Engineer: The target is a bacterial DUF4920 domain-containing protein: MIKKSKWSNGLFNKVMVVLLILLTSTSCSSEGEKFGAPIDAKKGSAVTLNQIFINPAGYEGKNVIVESQAGQVCQTSGCWVMLTDGMNQLFVQFYSFTVRPPKGSTLRVQGVLKLQNKVPFLAGEGLEILR

The starting design is an 83-residue minibinder: PPHTEEELFEEMERIMQNPEDEMIEKFREFIRRNAKNERVRRRLERILEKDVEEIRRKIKNPRLRKRALQTGMRAIMMLLLRQ

Co-folded model of the target and the binder:
């Protein structure tokens, strides 16, 4: 009869603890990280959320670069982030990468500005976490 | 009391995990629960039904169609937050 019904010397417990740590790990070092396509100022214009929200239609189809703070962040898959300047909120969707920036972090995001039912959103091509 | 903004986004994401038909029904219910009055509810439901009709007509690939529906639902969520 095999006597090892329990893991000896606590090795199983240490493996389980390591696995649990790996499963609960959060990205603590996201500052300075870059995602998707490199931001390219030749491709798009730097604009503020305020500029977009004064005349959203004027930016429809334009490639823009927005530097703003992360508001709500998709915790499930990292497929979207909300940009905010305290007065305006711009939804950013990602199609080719995922990211979960810390809420309140400063982001630089490049993409194409689109409208859905007159609501602006950014089709995000690339993102950089600045601080 | 109503849910926090974070809880509303979490609920929206849970709804979006469902198969397309169920996702649409649950999001319609989400509009009903969270619109502040009847005028807002009717407007947002009308936007949803218009999006569903147009997107199902124009996009036949199931994955692309669901993604387009989700984009429309996120836009409606932004309108709910500003109601």

Where do they meet?

Analyst: The binder's first, third and fourth helices face target strands carrying W80, M82, F91, Q93, V119 and F121, plus nearby loops. Every structure and outcome here is computed, not measured. Each mutant is compared with the reference, the best design so far.

Engineer: Is the binder mutant E5L, D51Y, G72L, M78K stronger than the starting design?

Analyst: No, it is predicted to be far weaker, with no reliable pose. Binder M78 originally rests against target M82, Q89 and V119, and D51 hydrogen-bonds to target Q116 and N117. A charge in that greasy patch could be costly, as could a bulky ring at 51.

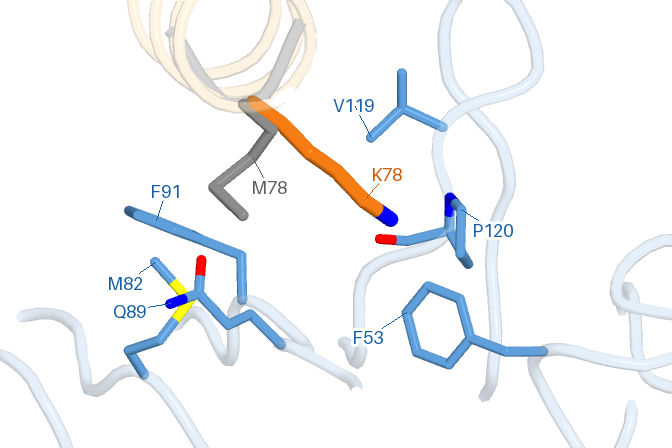
M78K laid onto the earlier pose near target M82, Q89 and V119, with the old side chain gray, the new orange and target residues blue. The close-ups each come from a single predicted structure, whose polar contacts are dashed; a bond that most other predictions lack is treated as absent in the text.

Engineer: With I47L and G72S, would binding stay the same?

Analyst: No, predicted binding increases, and this becomes the reference. Binder residue 47 still leans on target N117, and 72 still grazes target Q116, so the contacts don't explain the gain.

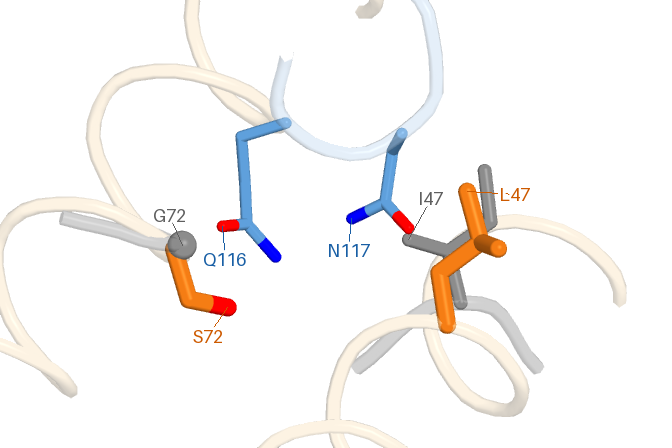
I47L and G72S beside target Q116 and N117.

Engineer: Tell me whether P1N, A75V and I76L affect binding.

Analyst: They seem to: modelled binding improves, and all are kept. In the fourth helix, valine 75 retains alanine's contacts with target Q116 and V119 and also reaches F121, plausibly filling hydrophobic space. Binder N1 and L76 hardly engage the target, while binder K50 gains a hydrogen bond to target N117.

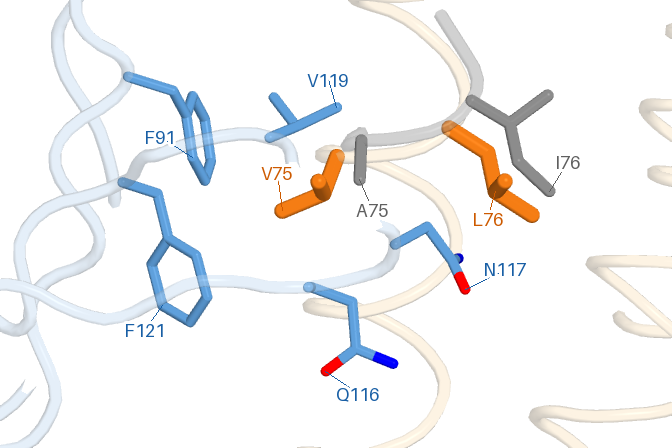
A75V and I76L near target Q116, N117, V119 and F121.

Engineer: Would you expect E5H, E6N, D51H and R82Q to bind less well?

Analyst: Yes, much weaker binding is expected. Histidine 51 keeps the hydrogen bond to target N117 but merely rests against Q116. Binder K50 loses its bond to N117, and residue 82 its bond to target Q89. Binder S72's new bonds to Q116 apparently don't compensate.

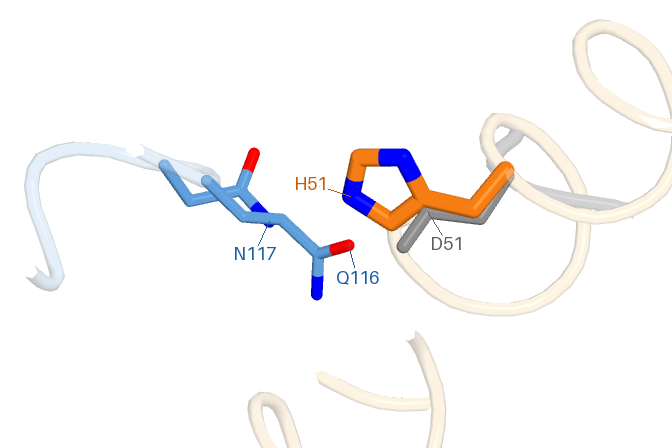
D51H beside target Q116 and N117.

Engineer: Does E13L, D51T, R82F beat the reference?

Analyst: No, it is predicted to be far weaker, and it sits differently. Binder E13, which lay against target C74 and hydrogen-bonded to W80, gives way to a leucine that is out of contact. Residue 51 trades target Q116 and N117 for T76, and 82 leaves Q89. Those polar links may help orient the binder.

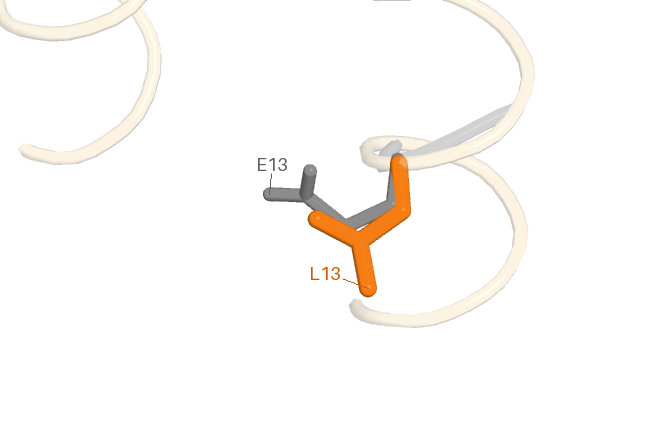
E13L with the old binder laid onto the new pose, where no target residue is close enough to draw.

Engineer: Would R67A, T71S and R74I leave binding unchanged?

Analyst: No, computed binding decreases. Isoleucine 74 still covers target W80 and F91 but cannot make arginine's hydrogen bond to Q93. Alanine 67 loses a bond to target Y95's backbone, while serine 71 preserves threonine's bond to Q93. The missing arginine bonds may be the cost.

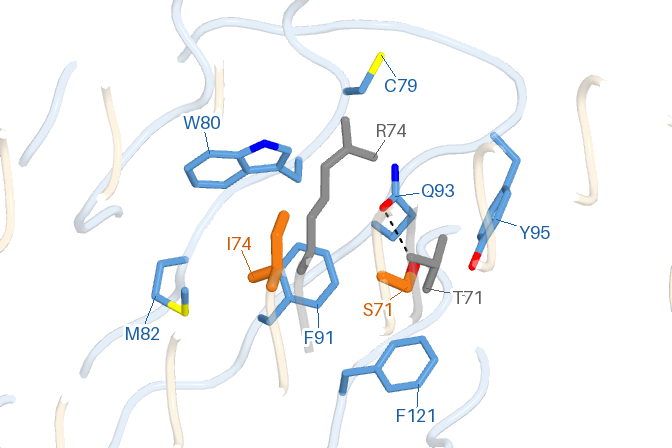
R74I and T71S among target W80, F91, Q93 and F121.

Engineer: Do E5V, Q17S, D51S and V75A make a difference?

Analyst: Apparently: predicted binding weakens sharply, with no trustworthy pose. Alanine 75 offers less surface to target V119 and F121, and serine 51 may be too short to span Q116 and N117. The starting design docks with A75, so that reversal alone seems insufficient.

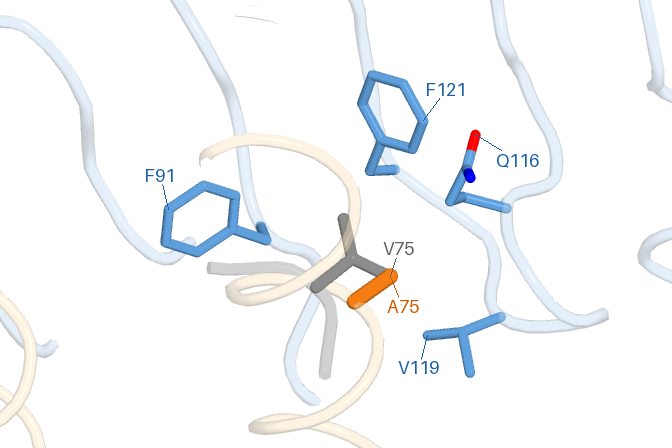
V75A near target Q116, V119 and F121.

Engineer: Should we anticipate poorer binding from N18Y, L48Q, I55T and A68E?

Analyst: No, better binding is anticipated, and this is the new reference. None of these positions steadily touches the target before or after. Binder T71 now nestles against target Q93, and V75 against F91, so the effect may be indirect.

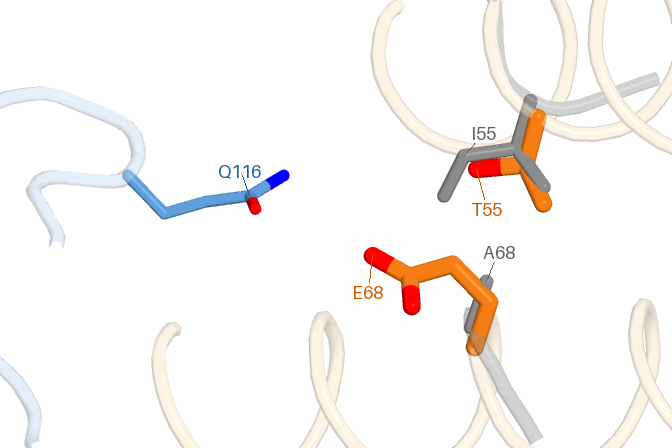
A68E and I55T with target Q116.

Engineer: Is the K36R, R82A mutant stronger?

Analyst: No, it is predicted to be equivalent, so the reference stays. Neither position holds a contact before or after. Binder R82's earlier bond to target Q89 is already absent from this reference, which may be why alanine suffices.

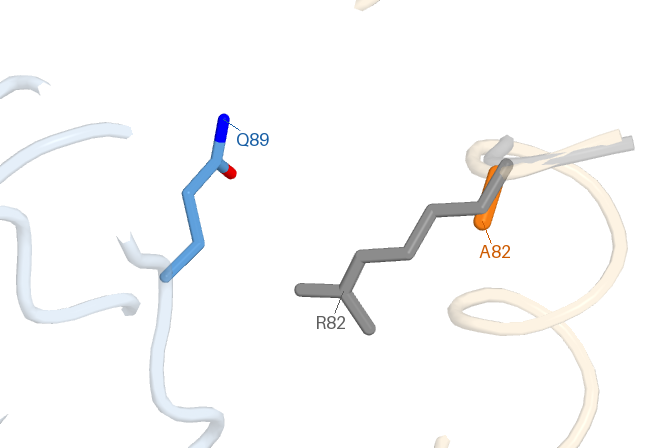
R82A near target Q89.

Engineer: If E5M, E68V, T71D and L79V were the only differences, would binding hold?

Analyst: No, it drops steeply in the prediction. Aspartate 71 loses threonine's hydrogen bond to target Q93 and its contact with F121, and binder R74 also stops bonding to Q93. Valine 79 scarcely reaches target V119, which leucine covered. Both changes plausibly loosen the fourth helix.

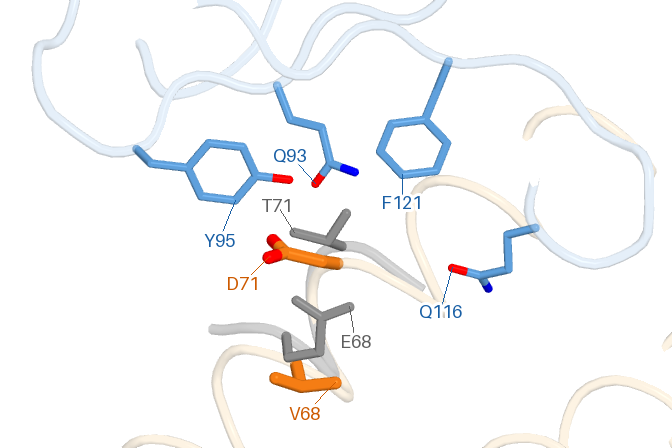
T71D and E68V near target Q93, Y95 and F121.

Engineer: Tell me whether E13R and K50R matter.

Analyst: They seem to: modelled binding weakens greatly. Arginine 13 abandons target C74 and W80 for T76, and arginine 50 loses lysine's bond to target N117. Glutamate can accept a hydrogen bond from tryptophan's ring NH, whereas arginine cannot, which may contribute.

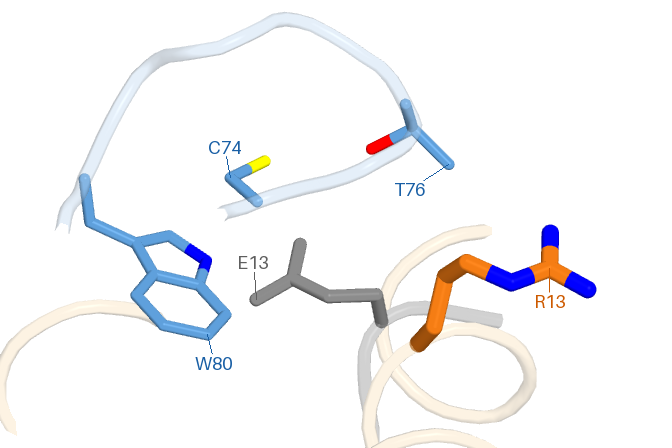
E13R near target C74, T76 and W80.

Engineer: Would you expect E5I, M12I, E68R and L79E to weaken binding?

Analyst: Yes, a large loss is expected, and no dependable pose emerges. L79E puts a charge where leucine met target V119, a plausible mismatch. Binder E5's contact with target Q72 and M12's glancing touch on W80 are also at stake.

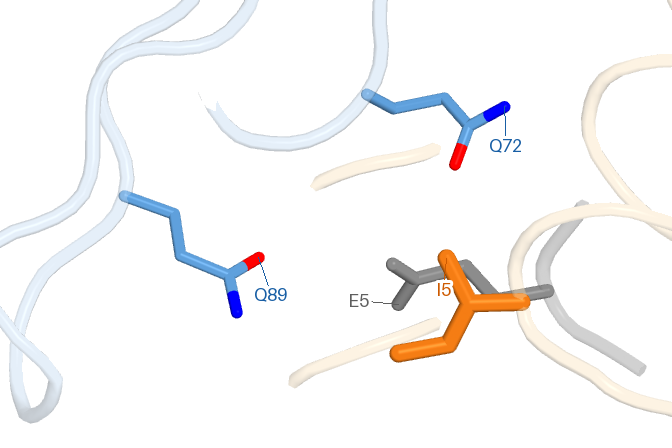
E5I near target Q72 and Q89.

Engineer: Does Q17L with T71M bind more strongly?

Analyst: No, the prediction is weaker. Methionine 71 touches target Q93, F121 and now Y95, but gives up threonine's hydrogen bond to Q93. Residue 17 loses only a faint contact with target T76. Extra packing seems a poor substitute for the hydroxyl.

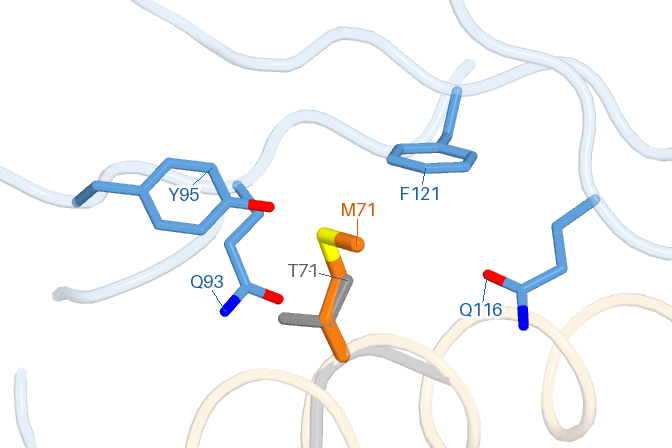
T71M among target Q93, Y95 and F121.

Engineer: With E5H and R74I, would binding remain the same?

Analyst: No, computed binding falls. Histidine 5 leaves target Q72. As before, isoleucine 74 retains target W80 and F91 but loses the Q93 bond, and binder E13 shifts its hydrogen bonding from W80 to the backbone of target Q75 and T76. That recurrence suggests R74 helps organize this region.

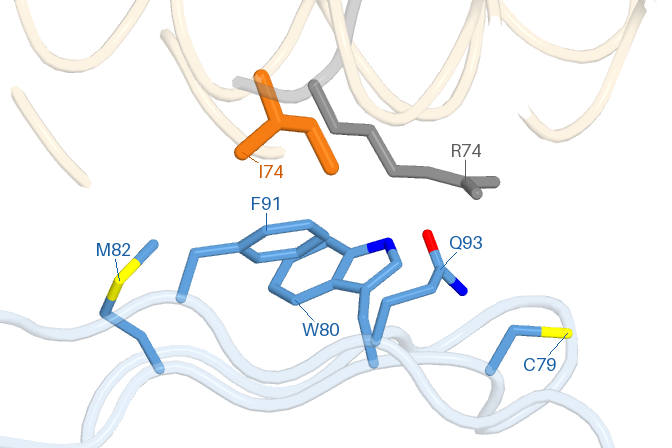
R74I beside target W80, F91 and Q93.

Engineer: Do E6Q, K50E, R67V and L79M affect binding?

Analyst: They appear to: predicted binding weakens. Glutamate 50 loses the bond to target N117. Methionine 79 still meets target V119, but binder M78 no longer does, and valine 67's added contact with target Y95 seems not to compensate.

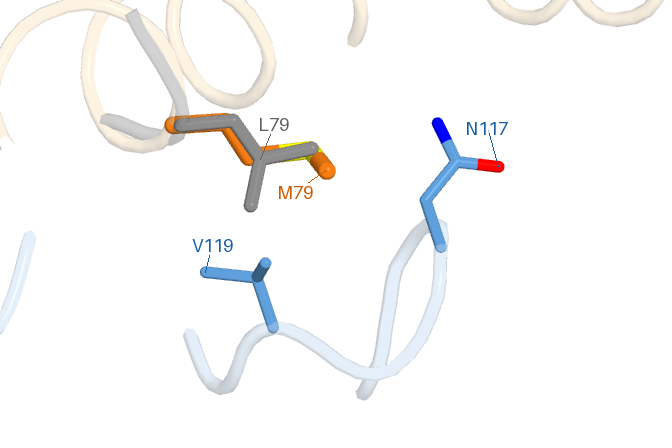
L79M near target N117 and V119.

Engineer: Should E6Q, M12F and M78L bind less well?

Analyst: Yes, far weaker binding is anticipated. Leucine 78 keeps target M82 and F91 but misses V119, perhaps lacking methionine's reach. Phenylalanine 12 loses a slight contact with target W80, and its bulk could also disturb the binder's helices.

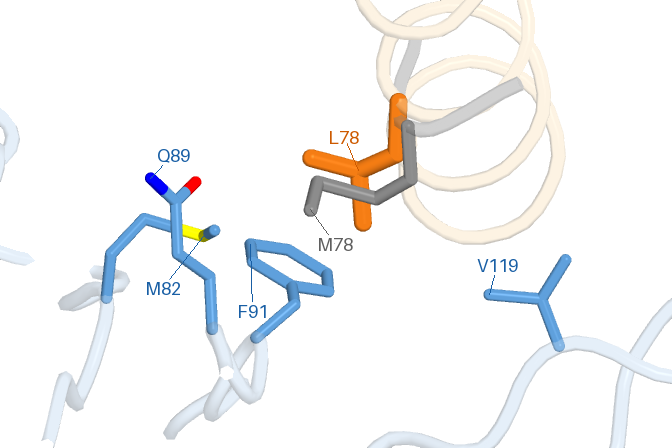
M78L among target M82, F91 and V119.

Engineer: Is the E5D, D51N mutant stronger?

Analyst: No, predicted binding is comparable, so neither mutation is kept. Aspartate 5 only brushes target Q72. Asparagine 51 keeps the bond to target N117 but not Q116, which binder S72 picks up, while K50's bond to N117 disappears. Matching aspartate's shape may matter more than its charge.

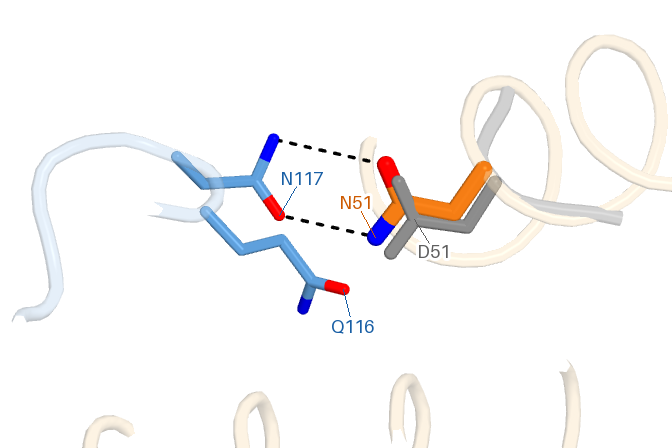
D51N beside target Q116 and N117.

Engineer: Which design is best overall?

Analyst: The one carrying P1N, N18Y, I47L, L48Q, I55T, A68E, G72S, A75V and I76L, with a confidently modelled interface and far better predicted binding than the start: NPHTEEELFEEMERIMQYPEDEMIEKFREFIRRNAKNERVRRRLERLQEKDVEETRRKIKNPRLRKRELQTSMRVLMMLLLRQ

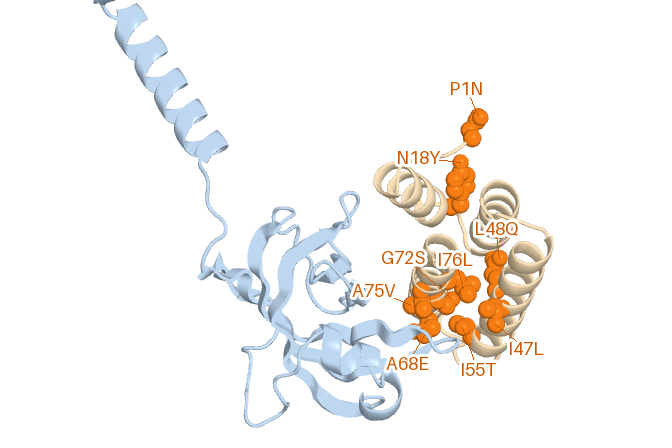
The final complex, with the target pale blue, the binder pale orange and side chains that differ from the start as orange spheres.

Engineer: What does this target want from a binder?

Analyst: The predictions favor a hydrophobic center with polar anchors, though mutations always come in groups, so individual roles are inferred. Binder V75, M78 and L79 together cover target M82, F91, V119 and F121, while binder F9, never varied, lies against target Q72, W80 and M82.

Around them, the favored side chains are glutamate at 13 to bond with target W80, threonine at 71 and arginine at 74 for target Q93, and aspartate or asparagine at 51 for target N117. Binder L47 and K50 also meet N117, though K50's bond appears dispensable, as does arginine at 82.

The predictions argue against charges at 71, 78 or 79, shorter side chains at 75, 78 or 79, rings or small hydroxyl side chains at 51, and trading the hydrogen bonds at 13, 71 or 74 for purely hydrophobic side chains.